Side-chain replacements in a nanobody against a Streptomyces protein

The target was an effector-associated domain 2-containing protein from Streptomyces.

Target sequence: MQTLVDELTLLDCVKDRGQRFEFVNAVAFGLDVELTYPDSTPRIDMMHLVRKVIHRPGGPEALIYAVRAVSGKDDAERIAAEAGIRTDGERPGPWPAPVFAEGVAQ

Starting nanobody, numbered sequentially along the chain: QVQLVESGGGLVQAGGSLRLSCAASGSNFRVHIMGWYRQAPGKQRDFLAVIFDSGRTNYADSVKGRFTISRDNAKNTAYLQMNSLKVEDTAVYYCAALVYQSSLRTYWGQGTQVTVSS

Structure prediction before any mutation:
Amino acid sequence: MQTLVDELTLLDCVKDRGQRFEFVNAVAFGLDVELTYPDSTPRIDMMHLVRKVIHRPGGPEALIYAVRAVSGKDDAERIAAEAGIRTDGERPGPWPAPVFAEGVAQ
Amino acid sequence: QVQLVESGGGLVQAGGSLRLSCAASGSNFRVHIMGWYRQAPGKQRDFLAVIFDSGRTNYADSVKGRFTISRDNAKNTAYLQMNSLKVEDTAVYYCAALVYQSSLRTYWGQGTQVTVSS
């Protein structure tokens, strides 16, 4: 958890206030949840974000996907490796998909 | 609430092209993120492409260079231009959007079938 907060805080997209909002929206999209944050320092905002999402199903992956979407592949792979989160290539994205049992019964 | 409607699917020969559309409708809403996914029979749903309201895009490696996502913010519509289609691109294609109306929510379309024949 500490390592993940430290690595996220160092990202340029988190340091920039406008890009930080985009990053949080990318995480929210991947988890289908409402996310808020203090809009304070990068570190405080990332501590709040990580605490809210790290224990949710798909939470760690959604963080890494958001890094990839906003900061790029190299940052995403580095942070995933350091945090012990899997980032294998053609895995389904961190964006959750609905289960098809209800809407796509063939 | 907000409704997403996909269109543009159909039957196409390998090597061909299709353009999918996903239009969001409702009252007093703002679309932050739009994305495209697909699901082939017996497989998990795959991410294809995403576009943010900033215009930033990201693609799955399997479609990079062949598929292009774009959006028209005035129409709240996202597009997926699919070129050099292959038989393995056969699937139901879904759009999704992160939308703010009274809260942030992700909405999904019902899907559109794309069939690529050899």
């Amino acid at each position: 958890m500490q390592t993940l907060v430290d690595e996220l805080t160092l990202l340029d997209c988190v340091k920039d206030r406008g890009q930080r909002f985009e990053f949080v929206n990318a995480v929210a999209f991947g988890l289908d949840v409402e996310l808020t944050y203090p809009d304070s320092t990068p570190r405080i905002d990332m501590m709040h974000l990580v605490r809210k999402v790290i224990h949710r199903p798909g939470g760690p992956e959604a963080l890494i996907y958001a890094v990839r979407a906003v900061s790029g592949k190299d940052d995403a792979e580095r942070i995933a490796a350091e945090a012990g989160i899997r980032t294998d290539g053609e895995r389904p994205g961190p964006w959750p998909a609905p289960v098809f049992a209800e809407g796509v019964a063939q | 609430q907000v409704q997403l409607v996909e269109s543009g699917g159909g039957l196409v020969q390998a090597g061909g092209s299709l353009r999918l559309s996903c239009a969001a409708s409702g009252s007093n809403f703002r679309v932050h993120i739009m994305g495209w996914y697909r699901q082939a029979p017996g497989k998990q749903r795959d991410f294809l492409a995403v576009i943010f309201d900033s215009g930033r895009t990201n693609y799955a490696d399997s479609v990079k260079g062949r598929f292009t996502i774009s959006r028209d913010n005035a129409k709240n519509t996202a597009y997926l231009q699919m070129n050099s289609l292959k038989v393995e691109d056969t699937a139901v294609y879904y759009c999704a959007a992160l939308v703010y109306q009274s809260s942030l929510r992700t909405y999904w379309g019902q899907g559109t079938q794309v069939t690529v024949s050899s």

All structures and binding effects described here were predicted by computation, and none was measured.

1. The binder was altered by putting alanine in place of Leu98, in CDR3. Its predicted grip on the target was thereby loosened, and the starting sequence remained the baseline. Leucine had packed against Asn25 and Phe29 on a target helix, whereas the alanine design could not be placed on the target with confidence. A lone methyl group probably fell short of the surface that leucine had covered.

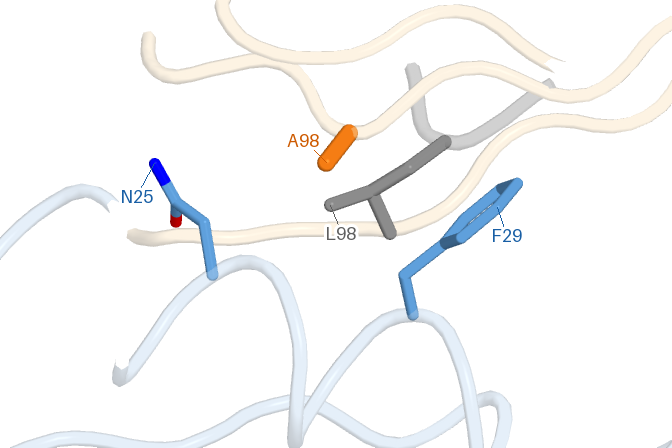
Alanine (orange) in place of Leu98 (gray), with target residues Asn25 and Phe29 in blue. These views use one predicted model apiece and draw its polar contacts as dashes; the description keeps to bonds found in a majority of the models.

2. Tyrosine in place of Ala96, also in CDR3, was likely a setback relative to the baseline. The small alanine had rested against the target's Phe29, and no reliable binding arrangement emerged with tyrosine. Aromatic rings can pack well together, but where a methyl group already reached the target, there may have been no room for a ring.

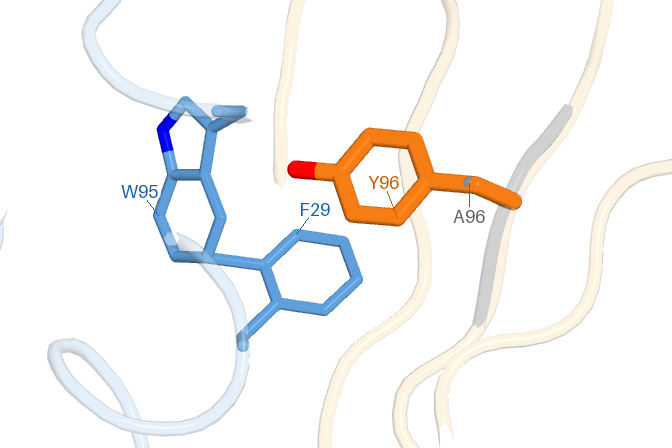
Tyrosine in place of Ala96, overlaid on the earlier pose, with target residues Phe29 and Trp95.

3. In terms of predicted binding, proline in place of Ile33, in CDR1, made the design inferior to the baseline. Isoleucine had lain against the target's Asn25 and Phe29, sharing that patch with the binder's Leu98. With proline, the position of the binder became uncertain. Proline restricts the backbone and lacks an amide hydrogen, so the cost could have come from a distorted loop as well as from lost packing.

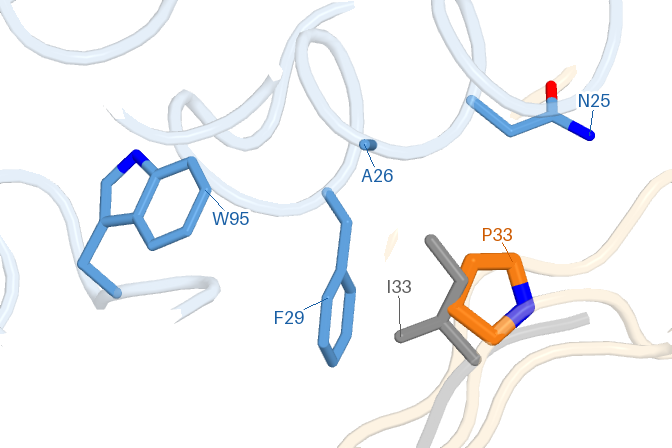
Proline in place of Ile33, with target residues Asn25, Ala26, Phe29 and Trp95.

4. Consider histidine in place of Phe52, in CDR2. It hurt predicted binding badly. The phenyl ring had packed against the target's Glu22, Ala26, Ala69 and Val70, bridging separate helical stretches, while the histidine design gave no trustworthy complex. Histidine is aromatic too, but it is smaller and more polar, which plausibly suited this largely nonpolar patch poorly.

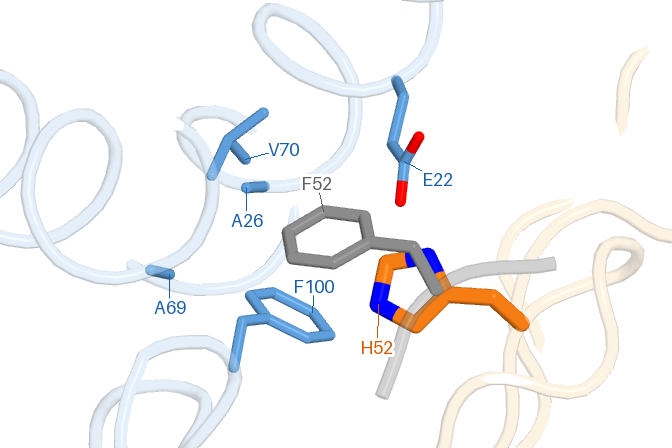
Histidine in place of Phe52, with target residues Glu22, Ala26, Ala69, Val70 and Phe100.

5. The binder was given tyrosine in place of Arg56, in CDR2, and its modelled grip was greatly loosened. Arginine had formed a salt bridge with the target's Glu22, and had both packed against the target's Val70 and hydrogen-bonded to its backbone. Tyrosine's contacts could not be established. It offered bulk and a hydroxyl group, but apparently could not stand in for a flexible, positively charged side chain.

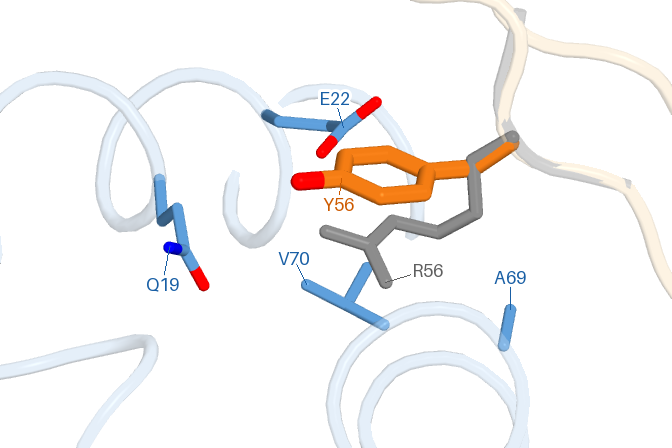
Tyrosine in place of Arg56, overlaid on the earlier pose, with target residues Gln19, Glu22, Ala69 and Val70.

6. Glutamate in place of Ser54, in CDR2, was likely a step backward. Serine had hydrogen-bonded to the target's Glu22, and the new design had no well-defined fit. A charged glutamate side chain cannot donate that bond, and it may also have been repelled by Glu22, which already had the binder's acidic Asp53 close by.

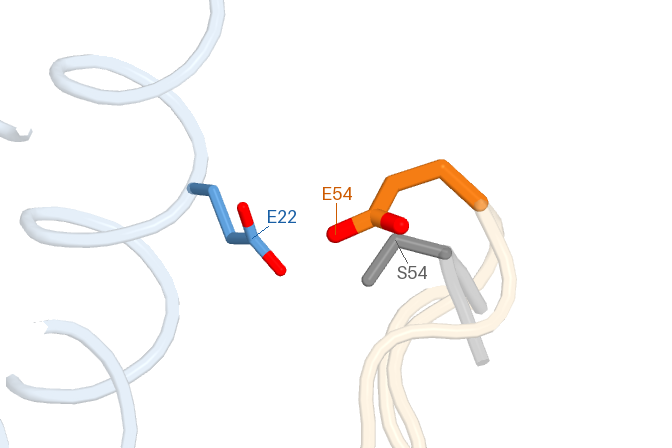
Glutamate in place of Ser54, with target residue Glu22.

7. For binding the target, isoleucine in place of Leu98 was predicted to make the design far inferior to the baseline. Leucine's packing against the target's Asn25 and Phe29 gave way to a complex too uncertain to interpret. These side chains are equal in size and similarly hydrophobic, but isoleucine branches nearer the backbone. Taken with the alanine result, this suggested that the site needed leucine's particular shape and reach.

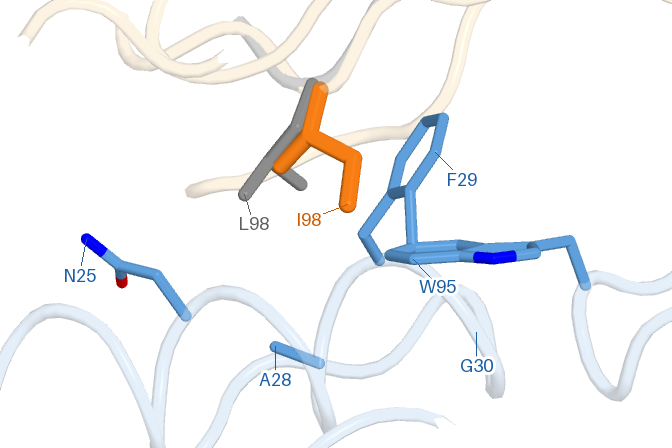
Isoleucine in place of Leu98, overlaid on the earlier pose, with target residues Asn25, Ala28, Phe29, Gly30 and Trp95.

8. Take aspartate in place of Arg56. It did great harm to computed binding. The salt bridge to the target's Glu22 and the hydrogen bond to its Val70 backbone had both involved arginine, and no convincing arrangement succeeded them. Aspartate is short and carries the same charge as Glu22. Since neutral tyrosine had also fared very badly, losing arginine may have mattered more than any added repulsion.

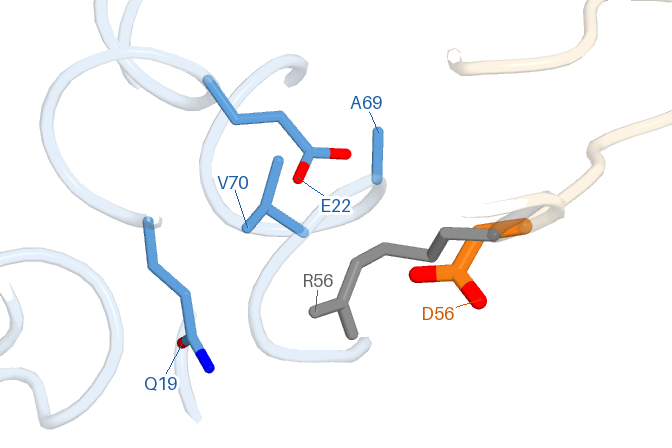
Aspartate in place of Arg56, with target residues Gln19, Glu22, Ala69 and Val70.

9. The binder was altered with glycine in place of Ser54, which weakened its predicted hold. The hydroxyl that had bonded to the target's Glu22 was gone, and the binding mode was left in doubt. Glycine may also have made the loop more flexible, but the simplest reading of both replacements here was that serine's hydrogen bond was useful.

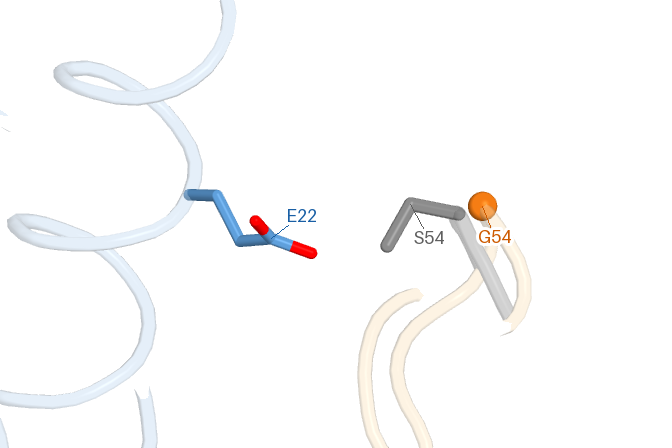
Glycine in place of Ser54, with target residue Glu22.

10. Tyrosine in place of Phe52 was likely a setback. Phenylalanine had nestled among the target's Glu22, Ala26, Ala69 and Val70, and with just a hydroxyl added the binder could no longer be positioned reliably. That group may have been crowded, or buried without a partner. The penalty was milder than with histidine, consistent with some value in keeping a six-membered ring.

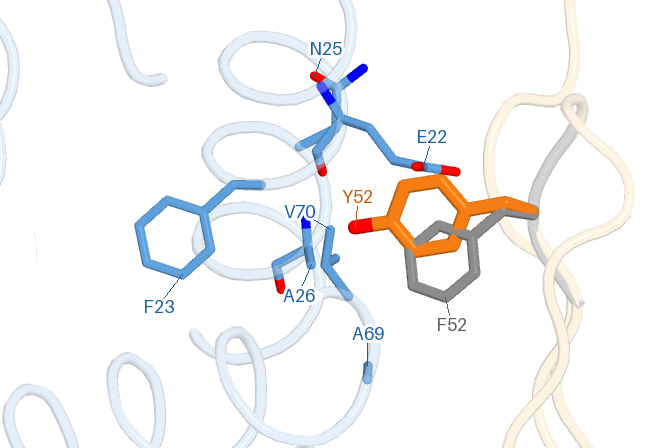
Tyrosine in place of Phe52, overlaid on the earlier pose, with target residues including Glu22, Ala26, Ala69 and Val70.

11. In terms of expected binding, methionine in place of Leu104, in CDR3, made the design superior to the baseline. Leucine had only grazed the target's Asn25, and methionine brushed just as lightly against the target's Phe21, Asn25 and Glu34. A longer, unbranched side chain may have adapted better to the edge of the interface, though such faint contacts did not really explain the gain. This design became the baseline.

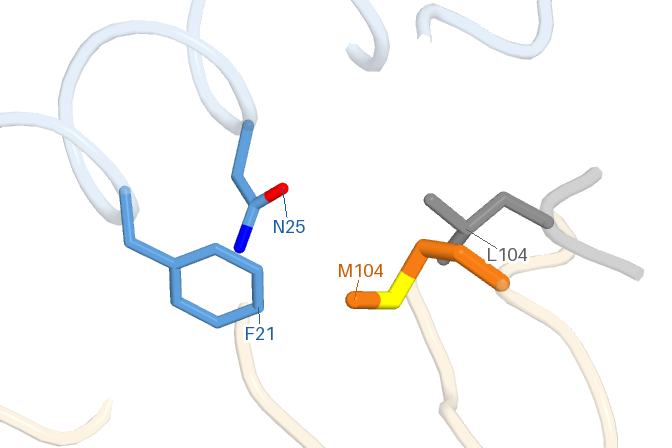
Methionine in place of Leu104, with target residues Phe21 and Asn25.

12. Consider alanine in place of Leu98 again, now with Met104 present. It hurt predicted binding severely relative to the new baseline. As before, shortening the side chain that lay against the target's Asn25 and Phe29 left no dependable model of the complex. The gain at position 104 had evidently not made this packing dispensable.

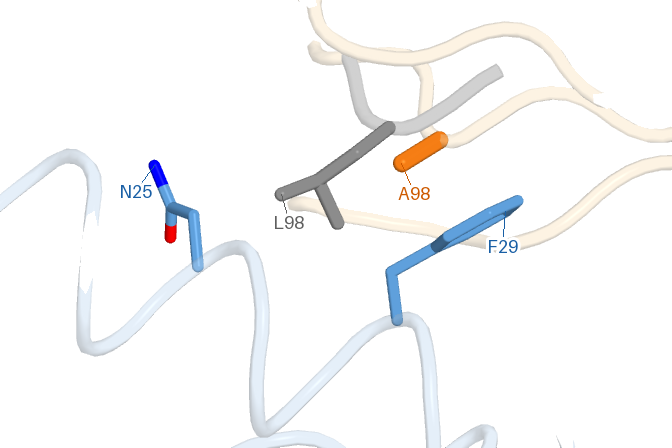
Alanine in place of Leu98, with target residues Asn25 and Phe29.

13. The binder received threonine in place of Leu98, and its computed grip was much loosened. No clear picture emerged of what replaced leucine's contacts with the target's Asn25 and Phe29. Threonine is shorter, polar and branched near the backbone. Polarity could not explain every loss here, because alanine and isoleucine had also done poorly, so shape remained the likelier common cause.

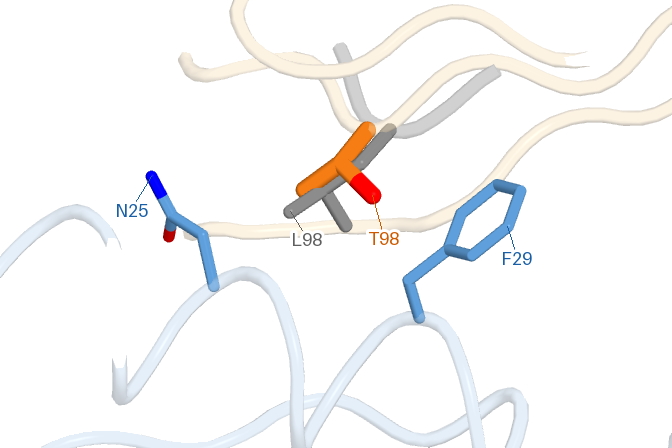
Threonine in place of Leu98, with target residues Asn25 and Phe29.

14. Glutamate in place of His32, in CDR1, was likely an improvement. Histidine had packed against the target's Phe21, while glutamate reached both Phe21 and Asn25, and the binder shifted on the target. The binder's Tyr37 now met the target's Phe29, its Leu98 met Ala28, and its Ser103 hydrogen-bonded to Glu34. Its Phe52 lost touch with the target's Ala69, and its Asp53 no longer sat near the like-charged Glu22. Since the new glutamate formed no salt bridge, the benefit may have come from this wider resettling. The baseline now carried Glu32 and Met104.

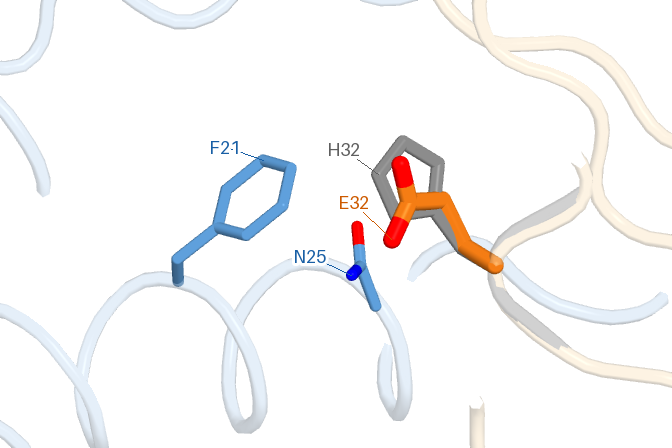
Glutamate in place of His32, with the old binder overlaid on the new pose and target residues Phe21 and Asn25 shown.

15. As to modelled binding, methionine in place of Thr106, in CDR3, made the design far inferior to the baseline. In the shifted complex, threonine had hydrogen-bonded to the backbone of the target's Ala28 and Gly30 and packed against Phe29 and Gly30. The methionine design found no secure placement. A long side chain may have been hard to accommodate so close to the target's main chain.

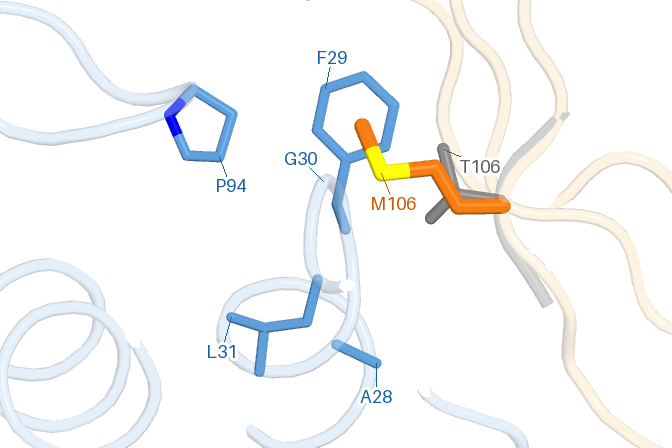
Methionine in place of Thr106, overlaid on the earlier pose, with target residues Ala28, Phe29, Gly30, Leu31 and Pro94.

16. Take glycine in place of Phe52. It sharply reduced predicted binding. In this baseline the ring had lain against the target's Glu22, Ala26 and Trp95, and without it the geometry of the complex was unresolved. Removing the side chain probably left a gap. Together with histidine and tyrosine, glycine pointed to a need for a large, nonpolar, closely fitting group.

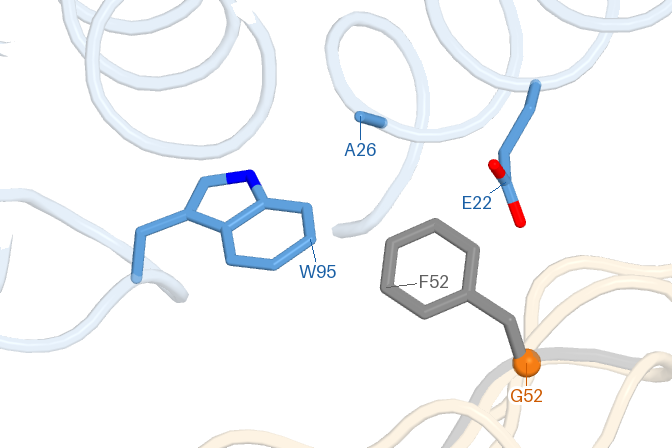
Glycine in place of Phe52, overlaid on the earlier pose, with target residues Glu22, Ala26 and Trp95.

17. The binder was altered by putting valine in place of Thr106. Its predicted grip was thereby tightened, and the replacement was kept. Threonine's hydrogen bonds to the target's Ala28 and Gly30 disappeared, while valine packed against the target's Phe29 and Asp32 and bonded to Asp32 through its own backbone. The binder shifted again: its Arg56 gained a hydrogen bond to the target's Gln19, its Asn58 bonded to the backbone of Arg68, and its Met104 packed against Glu34. In exchange, its Glu32 left the target's Asn25 and its Ser103 left Glu34. Valine, unlike methionine, preserves threonine's compact branched shape, so size seemed to matter more than the hydroxyl, although the shift may also have contributed.

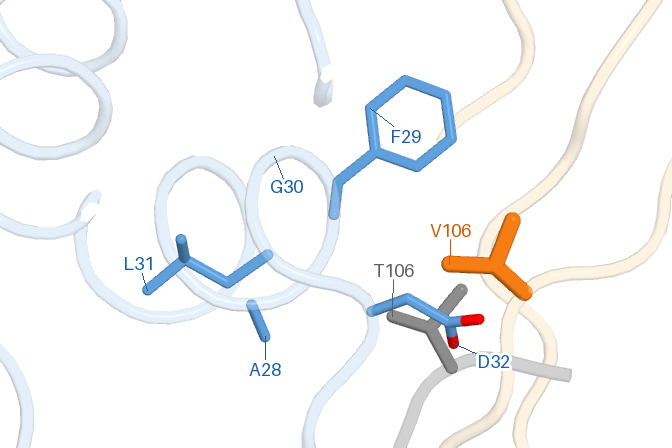
Valine in place of Thr106, with target residues Ala28, Phe29, Gly30, Leu31 and Asp32.

The best design overall combined glutamate in place of His32, methionine in place of Leu104 and valine in place of Thr106. It was predicted to bind far better than the starting nanobody, and its interface was modelled with confidence.

Final sequence: QVQLVESGGGLVQAGGSLRLSCAASGSNFRVEIMGWYRQAPGKQRDFLAVIFDSGRTNYADSVKGRFTISRDNAKNTAYLQMNSLKVEDTAVYYCAALVYQSSMRVYWGQGTQVTVSS

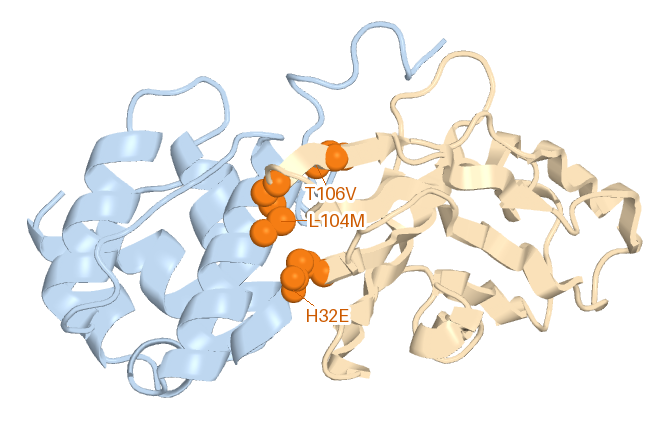
The whole final complex, with the target in pale blue, the binder in pale orange and the replaced side chains Glu32, Met104 and Val106 as orange spheres.

The predictions favored a binder that surrounded the target's Phe29 with closely fitted, mostly nonpolar side chains. The binder's Ile33 and Leu98 covered both Phe29 and Asn25, while its Tyr37, Ala96 and Val106 added to the packing on Phe29. Among the residues tried, the preferences were isoleucine at position 33, a small side chain at 96, leucine at 98 and a compact branched one at 106.

In CDR2, they favored a plain phenyl ring at position 52, against the target's Glu22, Ala26 and Val70, together with polar partners for Glu22: a small hydrogen-bond donor at 54 and arginine at 56. The binder's Asn58 also touched the target's Arg68 and Ala69, its Phe47 and Val50 met Trp95, and its Tyr37 and Trp108 met Pro96, but these positions were never varied.

The predicted gains came from glutamate at 32, methionine at 104 and valine at 106, the latter two forming backbone hydrogen bonds with Glu34 and Asp32 in a target loop. The predictions argued against proline at 33, a smaller or more polar residue at 52, and removing Glu22's partners at 54 and 56 or making them acidic. They also disfavored extra bulk at 96 or 106, and even a seemingly conservative change of shape at 98.